# A helical minibinder against an acidic patch on a discoidin domain

The target, a discoidin domain-containing protein from Planctomycetota, presents a site made mostly of loops and crowded with aspartate and glutamate. Water solvates these carboxylates well, so a binder that covers them has to compensate for the water it displaces, with only a little exposed hydrophobic surface to help.

Target sequence: MRRGTCLTTFGLMTAMLVGLAQAQEGLKPIEIKLPKPVFIGTPKNIPPGTTVEKETGKPRPPFMAPEGTTNVAAKKPVTSSCQEPIIGDLELVTDGDKEATDGSYVELPPGLQHVQLDLKADYSIYAIVVWHYHMDPRVYRDVVVQVADDADFISNVRTLFNNDHDNSAGLGIGKEREYFDTYEGRLIDAKGIKTRYVRLYSKGSTANDRNHYIEVEVYGKPTK

The binder has 91 residues and meets this site with two helices.

Starting sequence: SSKNYTPGERVAMIAELRARLEYVFRKTVKRLRRLAAENGGTPSREDFNRQVRKFRNFAFKLVQKYPAFAPQVREIADALVAEFYAIFGMQ

Predicted complex (target, then binder):
Amino acid sequence: MRRGTCLTTFGLMTAMLVGLAQAQEGLKPIEIKLPKPVFIGTPKNIPPGTTVEKETGKPRPPFMAPEGTTNVAAKKPVTSSCQEPIIGDLELVTDGDKEATDGSYVELPPGLQHVQLDLKADYSIYAIVVWHYHMDPRVYRDVVVQVADDADFISNVRTLFNNDHDNSAGLGIGKEREYFDTYEGRLIDAKGIKTRYVRLYSKGSTANDRNHYIEVEVYGKPTK
Amino acid sequence: SSKNYTPGERVAMIAELRARLEYVFRKTVKRLRRLAAENGGTPSREDFNRQVRKFRNFAFKLVQKYPAFAPQVREIADALVAEFYAIFGMQ
């Protein structure tokens, strides 16, 4: 919001600009209900050459999106490269429980794995937020997030995030930094792209070669 | 003690591991009750077996992370598995 208070006692006029700016923005901070913060300590065993996002010591800035933007992934169907997770069930990824507790996550096998959301309709999506396993310090290095027009991910595939710097996942070389998984989740700007299907790939973390997801939220609006 | 635990710390750790197992147990019971409602009042044997297996996998994760408490974790988990069978009438 641009605000300006206009003091016009001497002929200065800024009130029209303030009103116009508010009318044109139509954007507001999305409301992400964060889980309870968990002190997870300092990340350790970060491999040499890892370009981890720098911590600022401050909360994530508000993410602005059109008014009426909500989490359209809530309770939506989840499929995966592994239909029988080692721990948990795939529906935990969208069940709304993103607390850093033993009962909130799925564990998938080693190697490249993905979870996929069917939003059940086309949405204009503005942000994707992922919580992997924010119960201990972990850095995620081979994460690729894509959207597509079909459940098989062959039509109009677009990459929204890719931090796989050596293409070990085979989905292209990415330029995004590696990130810590914290109670705030990792927010990915989806830029208002229209899609029904969202797929998140991962390939372990600095903690182990298993794949974890606590929750994925997708902030969007219906396209209709 | 295998190194990092006083007797008081051992008691506290066992209580913590029990609480973690019981929490996952309660979440699993809740899921099984939902599956039962979708299946005419009783979970299918396949759904029941799958949920018990996932619970045992969680217990095994705790055994691997806390090997000094493996017997206690196994004993608690086995008791909770027996409760799954009692609650849902499976044999």
């Amino acid at each position: 919001m641009r605000r300006g208070t206009c003091l016009t006692t001497f002929g200065l006029m800024t009130a029209m600009l303030v009103g116009l700016a508010q009318a044109q923005e139509g954007l507001k901070p999305i409301e992400i209900k964060l889980p309870k913060p968990v002190f997870i300590g300092t990340p350790k065993n970060i491999p040499p050459g890892t370009t981890v996002e720098k911590e600022t010591g401050k909360p994530r800035p508000p993410f602005m999106a059109p008014e009426g933007t909500t989490n359209v992934a809530a309770k939506k169907p989840v499929t995966s490269s592994c239909q029988e997770p080692i721990i948990g069930d795939l529906e935990l990824v969208t069940d709304g429980d993103k607390e850093a507790t033993d009962g909130s996550y799925v564990e998938l096998p080693p190697g490249l794995q993905h979870v996929q959301l069917d939003l059940k309709a086309d949405y204009s999506i503005y942000a994707i937020v992922v919580w992997h396993y924010h119960m201990d310090p972990r850095v995620y290095r081979d994460v690729v997030v894509q959207v597509a027009d079909d459940a098989d991910f062959i039509s109009n595939v677009r990459t929204l995030f890719n931090n796989d710097h050596d293409n070990s996942a085979g989905l292209g070389i990415g330029k995004e930094r590696e990130y810590f998984d914290t109670y705030e989740g990792r927010l990915i700007d989806a830029k208002g792209i229209k899609t029904r299907y969202v797929r998140l790939y991962s390939k372990g973390s600095t903690a182990n070669d298993r794949n974890h997801y606590i929750e994925v939220e997708v902030y969007g609006k219906p396209t209709k | 003690s295998s190194k990092n635990y006083t007797p008081g710390e051992r008691v506290a750790m066992i209580a913590e591991l029990r609480a973690r197992l019981e929490y996952v147990f309660r979440k699993t019971v809740k899921r099984l009750r939902r599956l039962a409602a979708e299946n005419g009042g009783t979970p299918s044997r396949e759904d029941f077996n799958r949920q018990v297996r996932k619970f045992r996998n969680f217990a095994f994760k705790l055994v691997q992370k806390y090997p000094a408490f493996a017997p206690q974790v196994r004993e608690i988990a086995d008791a909770l598995v027996a409760e799954f069978y009692a609650i849902f009438g499976m044999q």

All structures and effects described here come from computation, and none is measured by experiment. Each variant is made from the best design so far, the incumbent, and compared with it.

## Binder arginines and the target's acidic loops

R31D with R53M likely disfavors complex formation, and strongly. In the starting design, binder R31 on helix 1 forms salt bridges with target D89 and E91, while binder R53 on helix 2 pairs with target E84. The variant cannot be placed reliably, so its contacts are unknown. An aspartate facing acids should be repelled and methionine cannot form an ion pair, but the two effects are not separable here.

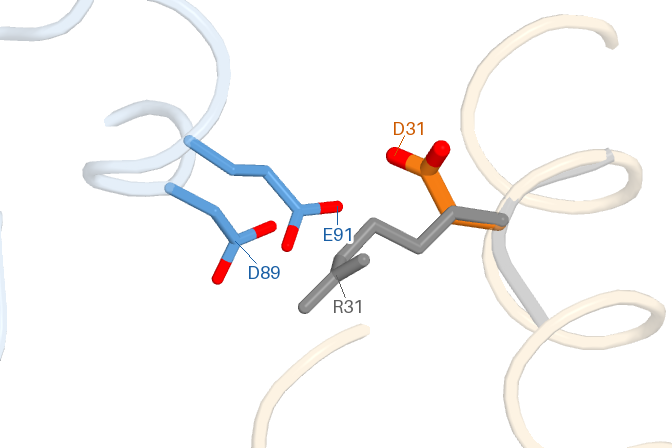
R31D is laid onto the incumbent's pose beside target D89 and E91, with the old side chain gray, the new one orange and target residues blue. The close-ups each come from a single predicted structure, whose polar contacts are dashed; the text follows the consensus of the predictions, so the two can differ.

After R20N and N57I, the binder is predicted to hold the target far more loosely than the incumbent does. Binder R20 normally pairs with target D102, and binder N57 rests against target I86 while hydrogen bonding to its backbone. No dependable arrangement emerges for the variant. Either the lost charge or the lost amide could be responsible.

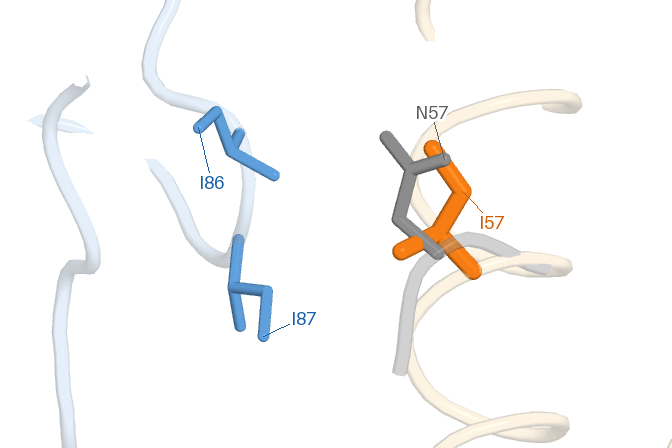
N57I is shown with target I86 and I87.

With R20N alone, predicted affinity falls far below the incumbent's. The binding geometry is again uncertain. Asparagine is short and neutral, so it presumably cannot replace the salt bridge to target D102. This substitution suffices for a large loss, which leaves the effect of N57I unknown.

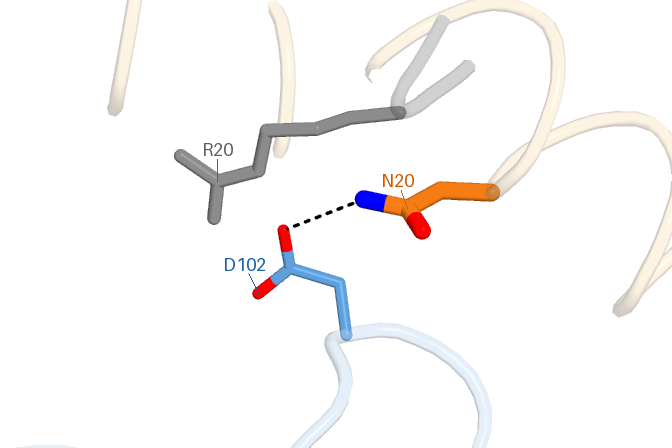
R20N is shown with target D102.

The modelled interaction between the target and the R53H variant suffers greatly. Binder R53 reaches target E84 in the incumbent, whereas the variant has no well-defined placement. Histidine is shorter and mostly uncharged at neutral pH, which may matter in this design, although the contacts do not establish the cause.

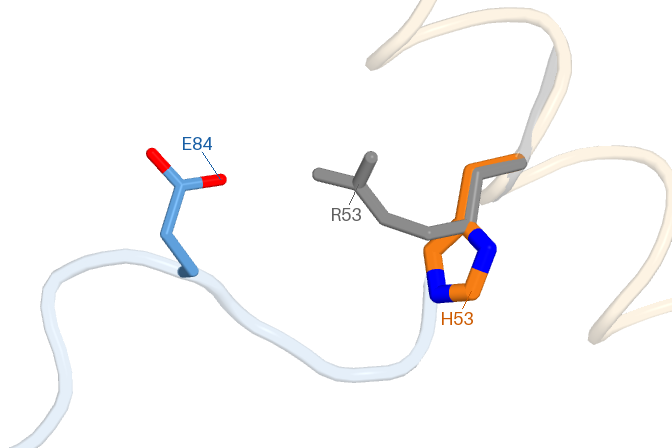
R53H is laid onto the incumbent's pose near target E84.

R50Y likely disfavors complex formation by a wide margin. Binder R50 also forms a salt bridge with target E84, and no trustworthy complex is found with tyrosine in its place. The probable cost is the exchange of a flexible cation for a neutral ring beside a carboxylate.

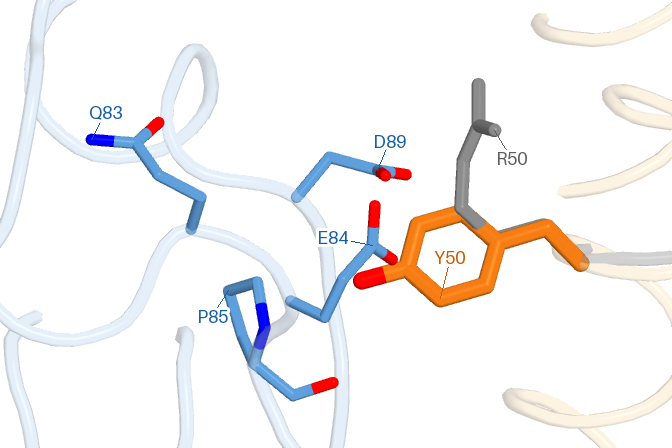
R50Y is laid onto the incumbent's pose among target Q83, E84, P85 and D89.

After R31T and N57F, the binder is expected to hold on much more loosely. Threonine lacks the charge and reach that binder R31 brings to target D89 and E91, and phenylalanine cannot reproduce the hydrogen bond from binder N57 to target I86. The new contacts are unresolved, and neither substitution can be singled out.

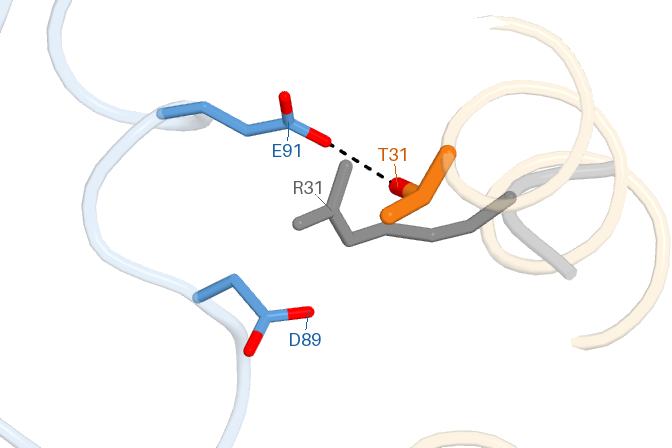
R31T is shown with target D89 and E91.

With R31K on the binder, predicted affinity increases relative to the incumbent. Lysine keeps the salt bridges to target D89 and E91 without arginine's close packing. Elsewhere, binder R50 settles against target E84, binder R53 loses its bridge to that residue, and binder K54 no longer presses against target D89. Retaining the charge plausibly makes the substitution tolerable, but the contacts do not clearly explain the gain. R31K is carried forward.

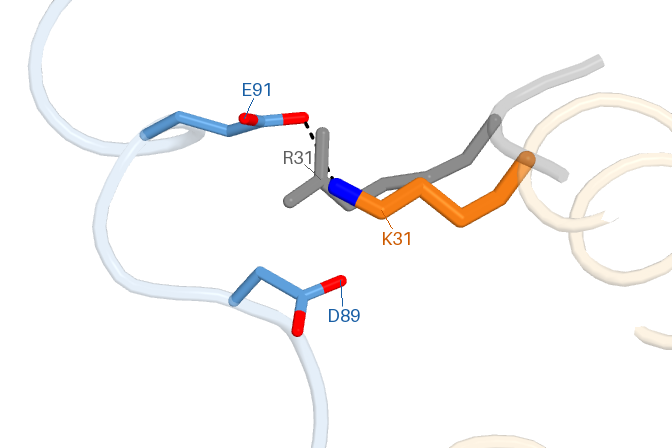
R31K is shown with target D89 and E91.

## Helix 2 beside the target's isoleucines

The computed interaction between the target and the N57V variant suffers heavily. The incumbent's N57 both contacts target I86 and hydrogen bonds to its backbone, while the variant finds no convincing fit. Valine might seem a natural neighbor for isoleucine, but its side chain cannot hydrogen bond, which suggests that the polar contact is the important one.

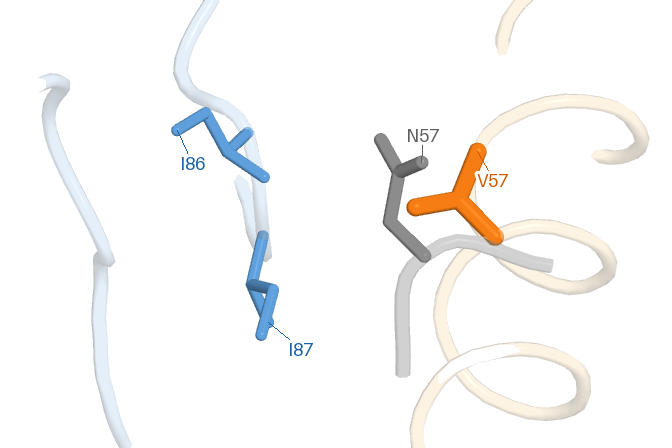
N57V is shown with target I86 and I87.

K61R with Q64E likely favors complex formation. Binder K61 lies against target I87, hydrogen bonds to target Y105 and pairs with target E107. Arginine keeps only the E107 bridge and now rests against target R210. Their like charges are close, but guanidinium groups can stack, especially with a carboxylate nearby. Binder residue 64 only grazes R210 before and after, though its new negative charge may ease the repulsion. The credit cannot be divided, and both substitutions enter the incumbent.

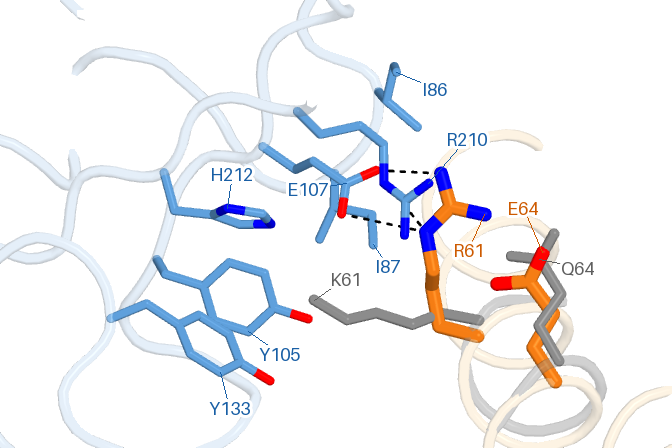
K61R and Q64E are shown with target I86, I87, Y105, E107, Y133, R210 and H212.

## Around target D102, E84 and E91

After R20K and R50H, the binder is predicted to grip far more loosely than the incumbent. Binder K20 keeps the salt bridge to target D102 and fits closely against it, while binder H50 offers target E84 a hydrogen bond in place of packing and an ion pair. Binder V24 loses its contact with D102. Binder Y23, K27 and K54 gain contacts with target D97, D95 and G88, respectively, evidently without compensating. Lost charge at position 50 is a plausible cause, but R20K may contribute.

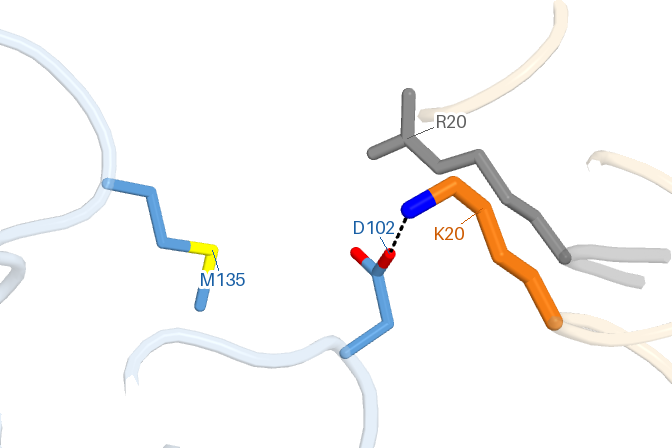
R20K is shown with target D102 and M135.

With V24I, predicted affinity roughly matches the incumbent's. Both side chains sit against target D102, so the extra carbon seems to add little. Binder K27 loses its salt bridge to target D97 at no evident net cost. The incumbent keeps valine.

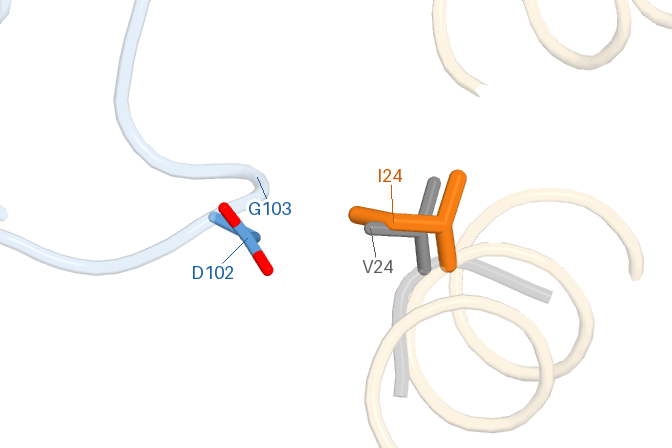
V24I is shown with target D102 and G103.

The modelled interaction between the target and the R53G variant is essentially unaffected. In this incumbent, binder R53 has no persistent contact with the target, and neither does glycine. The contrast with R53H may reflect context, since that substitution is made in a design where R53 pairs with target E84. Arginine stays.

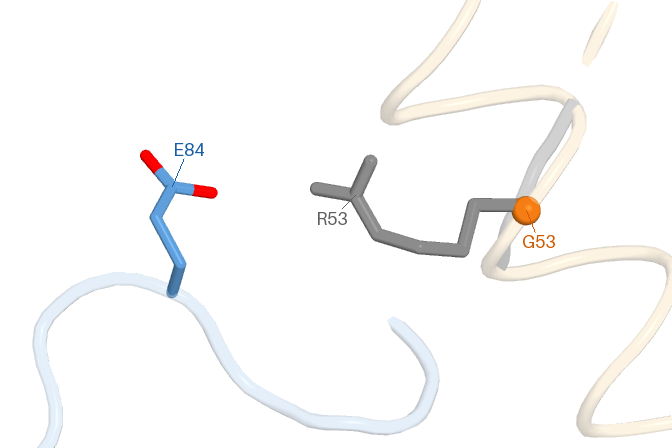
R53G is shown with target E84.

R34K with E64N likely disfavors complex formation. The incumbent's R34 forms a salt bridge with target E91, which the shorter lysine only brushes. Binder N64 also gives up the faint contact with target R210. Reduced reach at position 34 is a reasonable explanation, though it is not isolated from the lost charge at position 64.

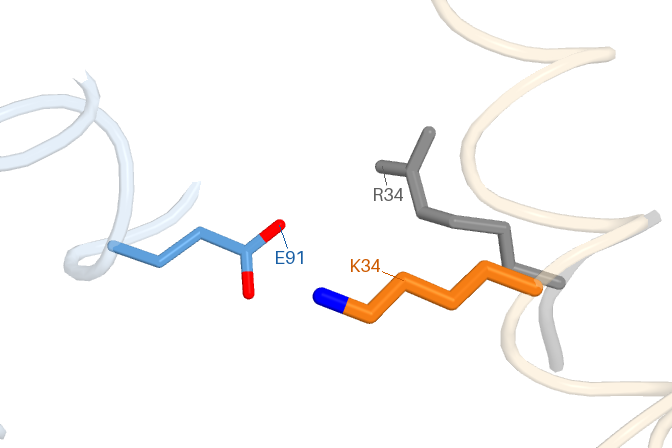
R34K is shown with target E91.

After R50F, the binder is expected to hold the target more loosely. Phenylalanine still lies against target E84, but the salt bridge is gone. Together with the tyrosine and histidine variants, this suggests that a neutral ring is a poor replacement for the cation here.

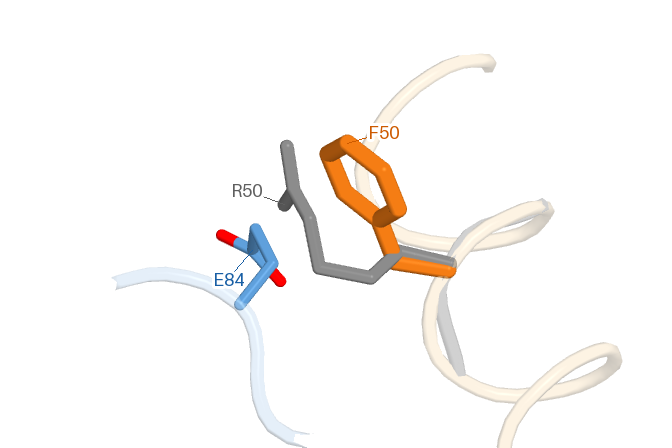
R50F is shown with target E84.

## Helix 1 along the target loop from D97 to S104

With K27E and R34N, computed affinity decreases sharply. In the incumbent, binder K27 pairs with target D97 and touches target G103, while binder R34 pairs with target E91. The variant's position on the target cannot be established. Reversing one charge and removing another probably weakens attraction to this acidic surface, in unknown proportions.

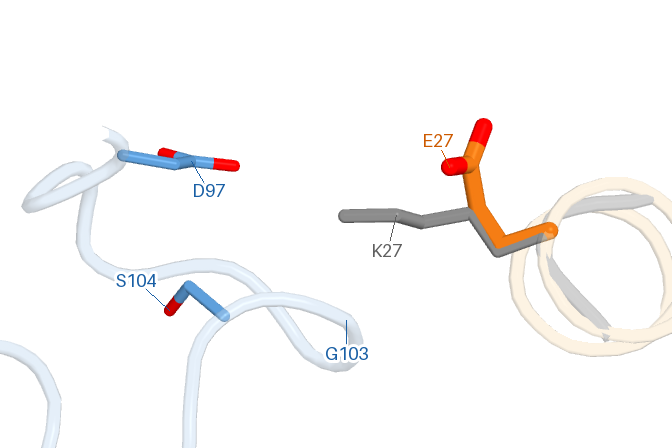
K27E is laid onto the incumbent's pose near target D97, G103 and S104.

The predicted interaction between the target and the Y23T variant benefits. Binder Y23 only skims target T101 and G103, and threonine is similarly marginal against target D102. The larger change is at binder K27, which trades its bridge to target D97 for hydrogen bonds to T101 and the D102 backbone. Binder K54 also closes in on target G88. Removing the bulky ring may let K27 sit better against the loop. Y23T is carried forward.

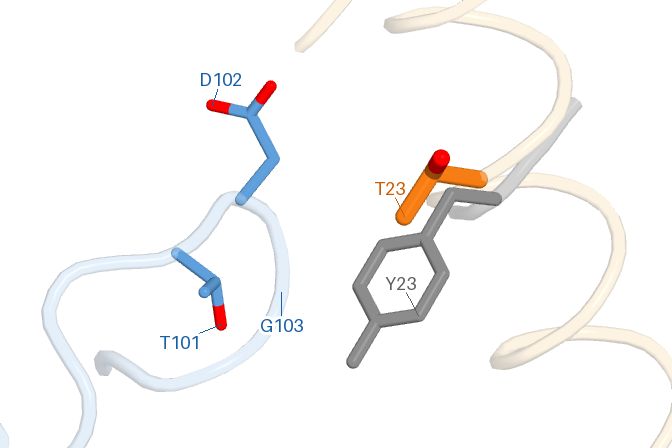
Y23T is shown with target T101, D102 and G103.

## The interface as a whole

The best design combines Y23T, R31K, K61R and Q64E. It has a confidently modelled interface and is predicted to bind far better than the starting design.

Final sequence: SSKNYTPGERVAMIAELRARLETVFRKTVKKLRRLAAENGGTPSREDFNRQVRKFRNFAFRLVEKYPAFAPQVREIADALVAEFYAIFGMQ

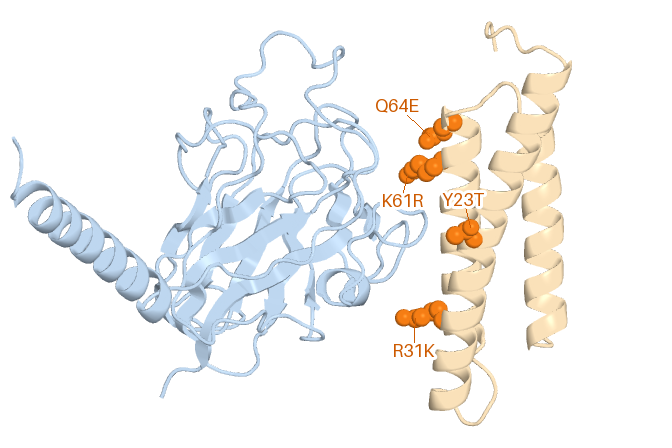
The final complex has the target in pale blue, the binder in pale orange and the side chains that differ from the start as orange spheres.

The predictions favor long, positively charged side chains facing the target's acids. On binder helix 1, these are R20 for target D102, K31 for target D89 and E91, and R34 for E91. On helix 2, binder K54 pairs with target D89 and binder R61 with target E107, the latter arginine first appearing together with E64. Target E84 is shared between binder R50, which lies against it, and binder R53, which holds the salt bridge in the final model. Arginine is preferred at position 50 in every comparison, while its value at 53 appears to depend on context.

The favored design also follows the target's loop backbone, with hydrogen bonds from binder K27, K54 and N57 to target D102, G88 and I86, respectively. Binder V24 and F58 cover D102, and binder Q51 hydrogen bonds to target D89, although positions 51, 54 and 58 are untested. Position 24 accepts valine or isoleucine, and position 23 does better with the smaller threonine than with tyrosine.

The predictions argue against acidic side chains facing the target's carboxylates, neutral replacements for binder R20 or R50, and a hydrophobic residue in place of the amide at binder position 57.